# Shaping an antibody interface against a DUF1652 protein

The target is a DUF1652 domain-containing protein from Pseudomonas graminis, and the binder is an antibody Fv.

Target sequence: MISTLELRHIIESSFLPQKCICTVNSVGTMTIQLMNPSTNQVDLTVPGIPISSLITMRAVADLVAQVREEHRLVLLSQRDSSSPLNSQG

Starting design: VH: EVQLVESGGGVVQPGGSLRLSCVASGFIFSAYTMNWVRQAPGKGLEWVAFVTGVENKEYYAESVRGRFTISRDDSKNTVFLQMDSLRPEDTAIYYCAKEVAATRSGRSLGLLRHWGQGTLVTVSS VL: QSALTQPASVSGSPGQSITISCTGTTSDLGDGSTVSWYQQHPGKAPKAIIFDNSKRLSGISNRFSGSKFGNTASLTISGLQAEDEADYYCAALTNSKRWLFGGGTKVTVL

The two are predicted to dock like this:
Amino acid sequence: MISTLELRHIIESSFLPQKCICTVNSVGTMTIQLMNPSTNQVDLTVPGIPISSLITMRAVADLVAQVREEHRLVLLSQRDSSSPLNSQG
Amino acid sequence: EVQLVESGGGVVQPGGSLRLSCVASGFIFSAYTMNWVRQAPGKGLEWVAFVTGVENKEYYAESVRGRFTISRDDSKNTVFLQMDSLRPEDTAIYYCAKEVAATRSGRSLGLLRHWGQGTLVTVSS
Amino acid sequence: QSALTQPASVSGSPGQSITISCTGTTSDLGDGSTVSWYQQHPGKAPKAIIFDNSKRLSGISNRFSGSKFGNTASLTISGLQAEDEADYYCAALTNSKRWLFGGGTKVTVL
């Protein structure tokens, strides 16, 4: 049985060098956040993941794969919107 | 690999009921909004309902409101569509679709990324 | 009136470009809304090809491009090929938490 701490470490390590923060609330629900390394803003938040669904390495691998796919979608959506004309900054 | 498998379709008389199921695999089901989208023979796609992940909020197309109920059982990776008071215009292939969970600036990216192959519902006398 | 408006059919010869329009109301497709596009071959489930108005999903040919100006989204298929013969749907998730689909466009390759 993987501890909650080990599980968070495995998931966070799966996204290196991308910074990934896994938090678990008191009822055993995980939220995964992927951070933009350049801006320190959150690129993706996936809430509502019950730890009870992550008891096998296959389940963890499936989760990581889905988070990566959705992160790719977010990055694509940002390409034109991060231009200087869009951000004023 | 994401897979969505619908079942429960069949032939029913007007006024009857059916319950559709969509069994999901390859992702953490509880985190995702799940949709039913239907397609009448020879016609286009029509959204029917969705149920959100986490908060389990239900939203319905006006054409089915009060007659259909969407629900989910996260322990079984299954979304359901209970269809009551069926009418001939409800005849369609019913697809289960997984909506992306990703958001930017608090808004959904608005994409039905994965679809099942559908289950046929025929309402005729 | 809640549906998005698409032409019923569009045709072209191999190698040509075609464009499919998708028009809605300001409340449904105005500024800030995003459109996704779906391809459906006969007997098959729909397949997502474009999201966020113009972004191609992984594995989708660069012959497919999308845009949105005002209340009209467009899907363009350049270098038309036989396998592009399919039905195409636009869709948007509205602020009122409803999905709207276009009526669909049958693309025929002559």

The site combines a helical face, running through Q66, E70, L73 and S77, with a strand and loop from L44 to P50. Numbering is sequential along each chain, with no antibody scheme applied. All structures and binding outcomes here come from computation rather than measurement. Each trial edits the template, meaning the best design so far, and is compared with it.

## The helical face and its borders

Trial 1 makes heavy-chain G26R, which on this prediction would strengthen binding. The glycine in CDR-H1 only grazes target D62 and Q66, whereas the arginine lies near target R58, a like charge. Heavy-chain K98 also loses its salt bridge to target E70, so these contacts do not explain the gain. The variant becomes the template.

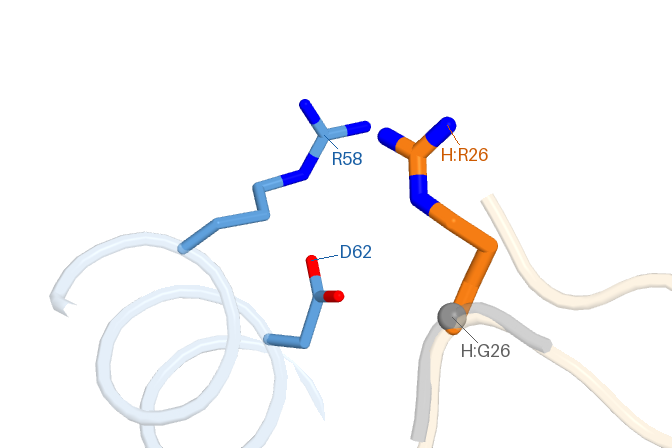
Heavy-chain G26R beside target R58 and D62, with the old side chain gray, the new one orange and target residues blue. The close-ups each come from a single predicted structure, whose polar contacts are dashed; only those that persist from model to model count as bonds in the text.

In trial 2, heavy-chain A102V with light-chain F51M + N53D shows reduced predicted binding. Valine rests against target L73 and V74 but gives up alanine's backbone hydrogen bond to E70. Methionine keeps only L76 of the two target leucines that phenylalanine covers, and position 53 makes no steady contact either way. Thinner coverage of the leucines may contribute.

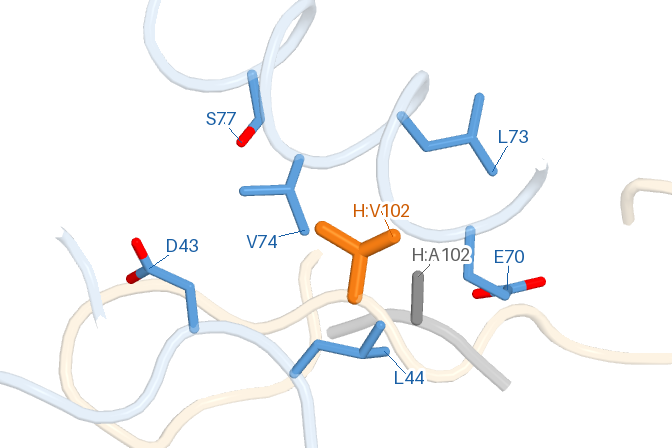
Heavy-chain A102V with target E70, L73, V74 and their neighbors.

For heavy-chain Y32Q + R113G with light-chain D52T, in trial 3, predicted binding is likely worse than the template's. Glutamine trades tyrosine's packing against target E70 for a hydrogen bond, glycine removes the salt bridge to E69, and position 52 still just brushes S77. The pose shifts and heavy-chain R104 leaves S77, so the cost has several possible sources.

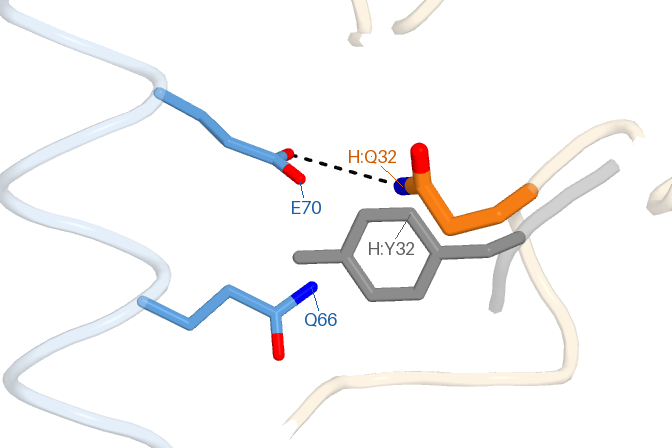
Heavy-chain Y32Q with target Q66 and E70.

Trial 4 combines heavy-chain L111Y with light-chain F51I + N53Q, and would seem to leave predicted affinity far lower. In the template, heavy-chain L111 skims target L73, light-chain F51 covers L73 and L76, and N53 has no steady partner. The variant cannot be placed reliably on the target, so its contacts are unknown.

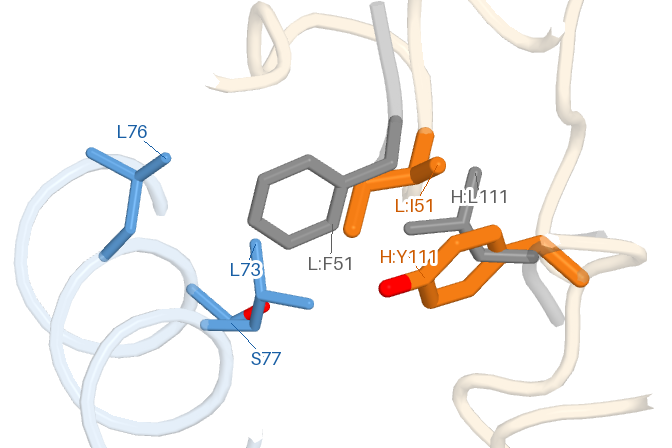
Light-chain F51I and heavy-chain L111Y with target L73, L76 and S77.

With heavy-chain T103S + H114E and light-chain S54N in trial 5, predicted affinity decreases. Position 103 loses a faint touch on target D43 while keeping one on V74, position 114 loses one on Q66, and position 54 stays unengaged. The pose shifts, but such small contact changes offer little explanation.

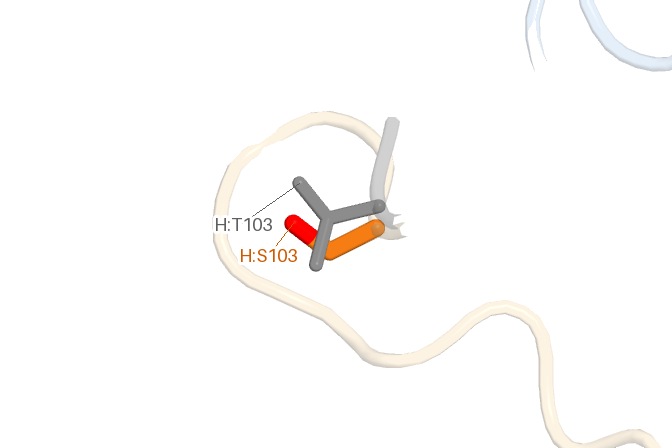
Heavy-chain T103S, with no target residue close enough to draw.

## Between the strand and the helix

Trial 6, heavy-chain A101L + A102G with light-chain G32Y, would make binding stronger according to the model. In CDR-H3, leucine keeps the backbone hydrogen bond from position 101 to target E70 and adds packing against V46 and E70. Glycine gives up the bond from position 102, and the light-chain tyrosine finds no steady contact. Nearby, heavy-chain Y32 gains hydrogen bonds to target Q66 and E70, and heavy-chain A31 settles against P47.

A hydrophobic side chain spanning strand and helix plausibly helps, although the edits are not tested separately. All three pass into the template.

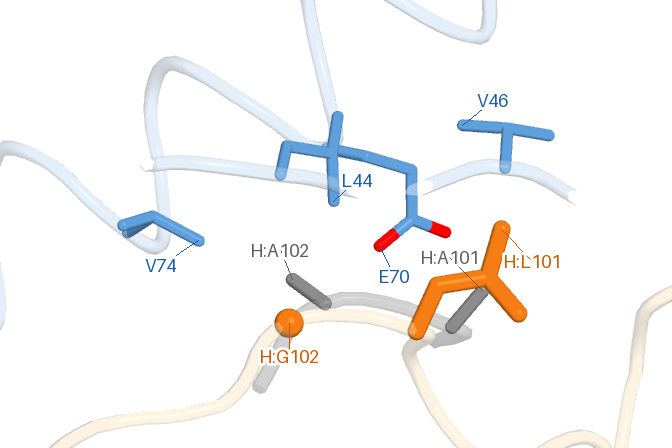
Heavy-chain A101L + A102G with target L44, V46, E70 and V74.

## The far end of the helix and the opposite loop

In trial 7, the light-chain F51Q variant shows greatly reduced predicted binding. This framework phenylalanine lies against target L73 and L76. Glutamine instead hydrogen-bonds to the L73 backbone, and light-chain D52 gains a bond to S77. Because the edit stands alone, it suggests that covering these nonpolar side chains is worth more than both new bonds. That reading also fits the earlier methionine and isoleucine variants.

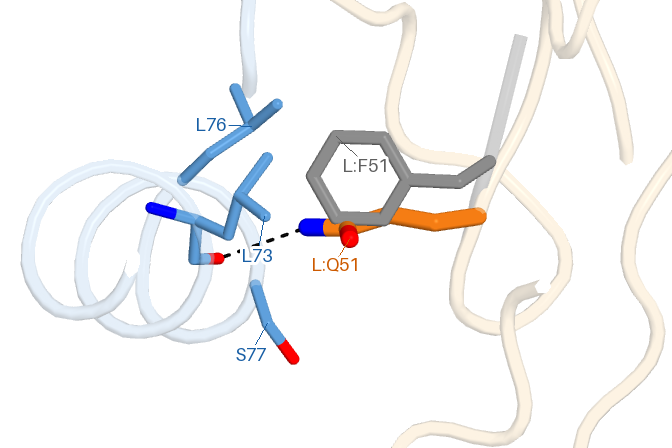
Light-chain F51Q with target L73, L76 and S77.

For trial 8, heavy-chain S30D with light-chain D52K + K55D, computed binding is likely far worse than the template's. Position 30 exchanges its hydrogen bond to the target G48 backbone for one to S53. In CDR-L2, position 52 loses its slight touch on S77, while position 55 moves from packing on L76 to bonding with S77. The pose shifts, and again new hydrogen bonds appear not to repay the contacts displaced.

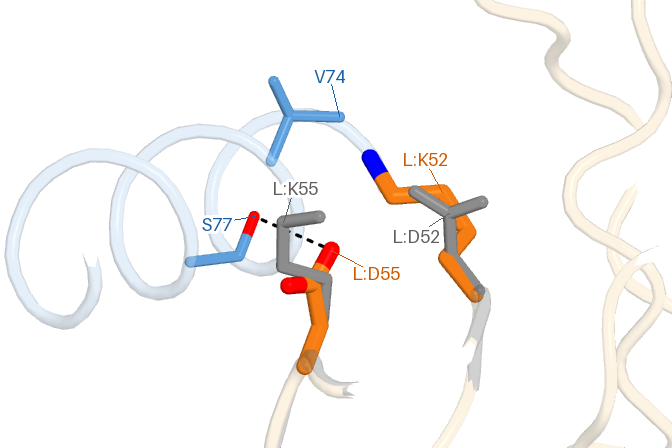
Light-chain K55D and D52K near target V74 and S77, with the old binder laid onto the new pose.

Trial 9 makes heavy-chain R104L, which would seem to leave modelled affinity lower. Arginine lies along target S77 and hydrogen-bonds to its backbone. Leucine, whose side chain cannot donate that bond, meets V42 instead, and heavy-chain L109 also leaves S77. In this template, the loop apparently benefits from its hold on the helix end.

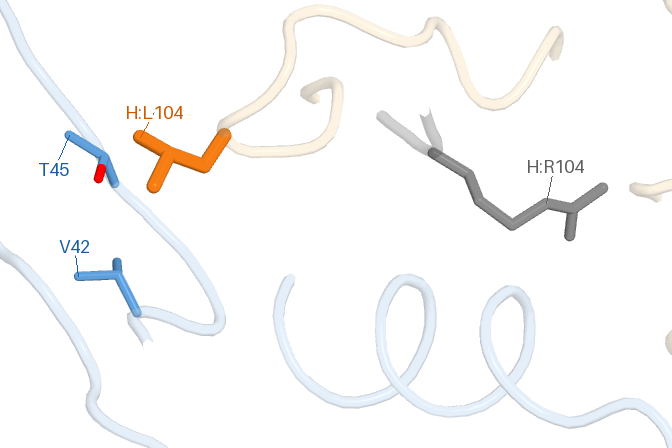
Heavy-chain R104L near target V42 and T45, with the old binder laid onto the new pose.

## The strand and its adjoining loop

As a result of heavy-chain L101G + T103I with light-chain T34S, in trial 10, predicted affinity falls sharply. Glycine retains the backbone bond to target E70 but loses leucine's packing on V46 and E70. Isoleucine 103, replacing a threonine that grazes V74, pairs backbone to backbone with T45, and position 34 remains unengaged. The pose shifts. The result is consistent with a need for bulk at 101, without isolating it.

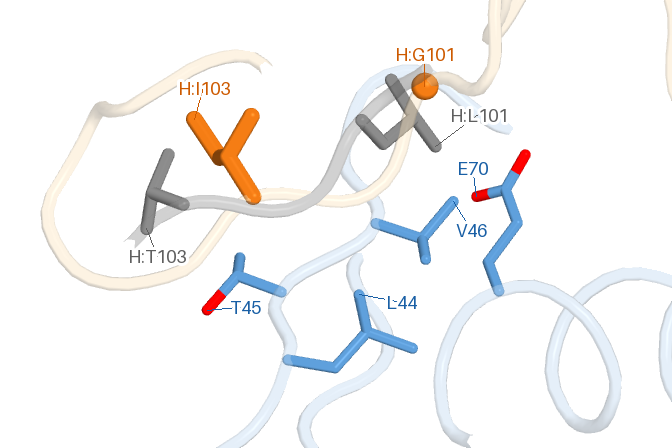
Heavy-chain L101G + T103I with target L44, T45, V46 and E70.

Trial 11, heavy-chain S30I with light-chain L57D + S58A, would on this prediction make binding much weaker. Isoleucine touches target G48 but lacks the hydroxyl for serine's hydrogen bond. The light-chain positions remain marginal, around R72, while heavy-chain R113 comes close to that like charge and heavy-chain A31 leaves P47. Both the missing bond and the repulsion could matter.

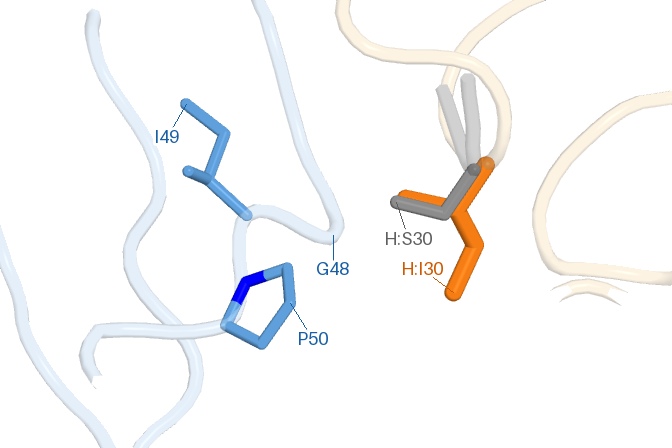
Heavy-chain S30I with target G48, I49 and P50.

In trial 12, the heavy-chain L101F variant shows much poorer predicted binding. Phenylalanine keeps leucine's contacts with target V46 and E70 and adds L44, yet heavy-chain L109 loses S77. The local contacts do not account for so large a drop. The rigid ring may be too bulky to let the rest of CDR-H3 sit well.

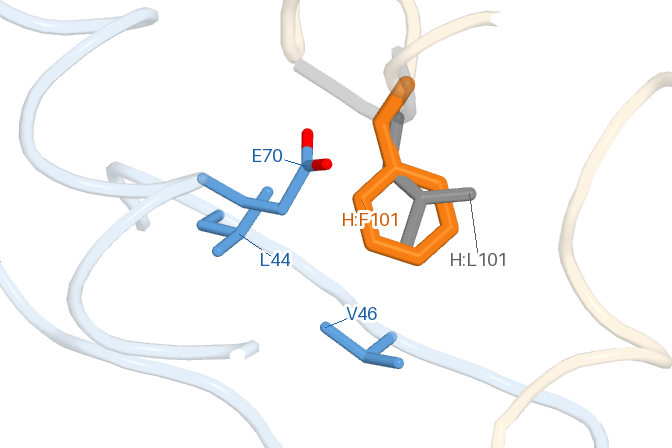
Heavy-chain L101F with target L44, V46 and E70.

## Around S77 and Q66

For light-chain D52N, in trial 13, predicted binding is likely worse than the template's. Aspartate hardly reaches target S77, whereas asparagine rests against it and hydrogen-bonds to its backbone. However, the pose shifts, heavy-chain R104 loses its own bond to that backbone, and heavy-chain L109 loses its packing there. The new contact seems to displace more useful ones.

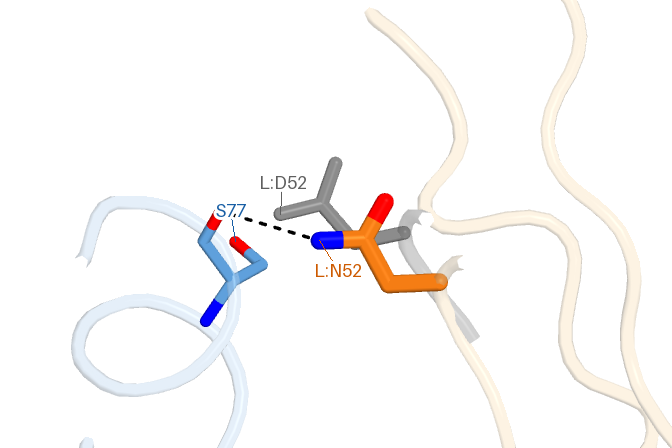
Light-chain D52N with target S77.

Trial 14, heavy-chain R26L + Y32A + R104F, would seem to leave predicted affinity about where it was. Leucine removes both the proximity to target R58 and a salt bridge that R26 makes with D62 in the current template. Alanine abandons Q66 and E70, and phenylalanine leaves S77 for V42 and T45. In a shifted pose, heavy-chain V2 and the backbones of S25 and F27 engage Q66, perhaps compensating. The template is retained.

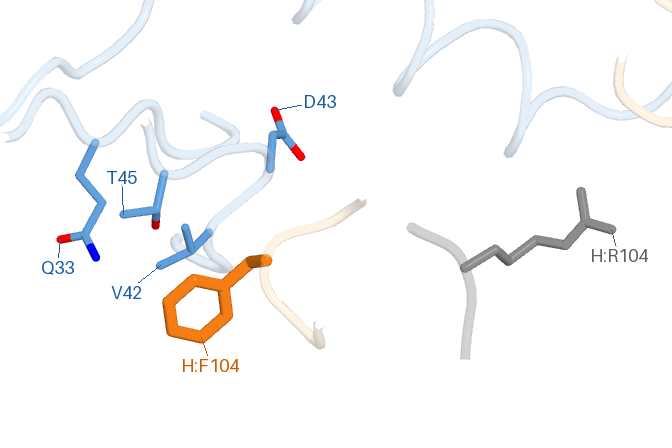
Heavy-chain R104F near target Q33, V42, D43 and T45, with the old binder laid onto the new pose.

With heavy-chain Y32N + V54Y + L101R in trial 15, computed affinity decreases greatly. Asparagine keeps just a trace of tyrosine's contact with target E70, position 54 loses P47, and arginine only grazes V74 where leucine spans V46 and E70. The pose shifts, and heavy-chain I28 and S30 also lose their holds. Too much changes to single out one edit.

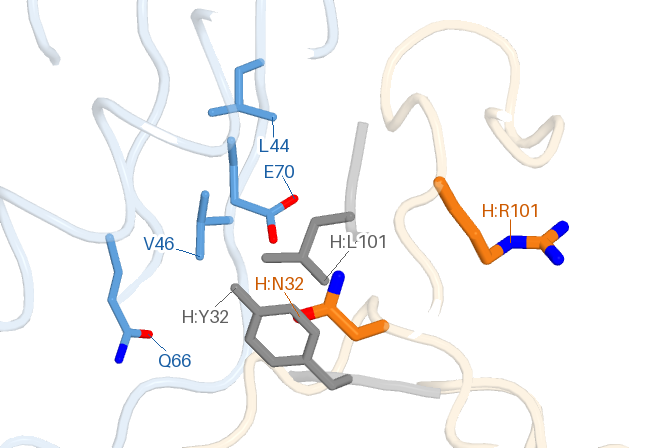
Heavy-chain Y32N + L101R with target L44, V46, Q66 and E70.

Trial 16, heavy-chain I28S + Y32F with light-chain D52S, is predicted to weaken binding. Serine 28 loses isoleucine's hydrophobic contact with target I49 and L63. Phenylalanine preserves the packing on Q66 and E70 but, without a hydroxyl, neither hydrogen bond. Serine 52 moves against S77 as heavy-chain R104 and L109 leave it, echoing D52N.

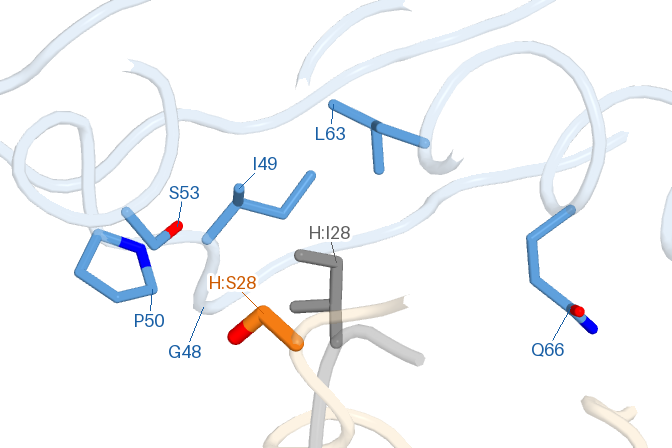
Heavy-chain I28S with target I49, L63 and their neighbors.

## What the target asks of a binder

The best design is that of trial 6, carrying heavy-chain G26R + A101L + A102G and light-chain G32Y. It is predicted to bind far better than the starting design, with moderate confidence in the modelled interface.

Final design: VH: EVQLVESGGGVVQPGGSLRLSCVASRFIFSAYTMNWVRQAPGKGLEWVAFVTGVENKEYYAESVRGRFTISRDDSKNTVFLQMDSLRPEDTAIYYCAKEVLGTRSGRSLGLLRHWGQGTLVTVSS VL: QSALTQPASVSGSPGQSITISCTGTTSDLGDYSTVSWYQQHPGKAPKAIIFDNSKRLSGISNRFSGSKFGNTASLTISGLQAEDEADYYCAALTNSKRWLFGGGTKVTVL

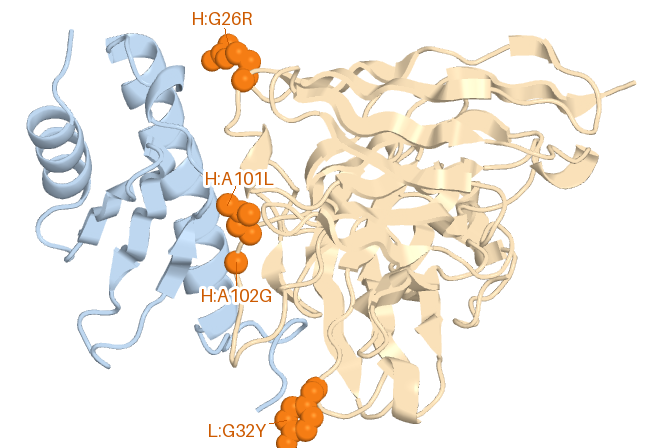
The whole final complex, with the target pale blue, the binder pale orange and side chains that differ from the start as orange spheres.

The predictions favor hydrophobic cover at two places: phenylalanine at light-chain 51 over target L73 and L76, and a medium-sized leucine at heavy-chain 101 between V46 and E70. They also favor arginine at heavy-chain 26, near target D62, and at heavy-chain 104, bonding to the S77 backbone. Support for heavy-chain I28 against I49 and L63, S30 bonding to G48, and Y32 bridging Q66 and E70 is less direct, coming from combined edits. A shifted pose can do without R26, Y32 and R104 together, though with no predicted gain.

The predictions discourage a polar side chain at light-chain 51, a bulky ring at heavy-chain 101, and edits at light-chain 52 that displace CDR-H3 from target S77. An added contact is best judged by what the rest of the interface gives up to make it.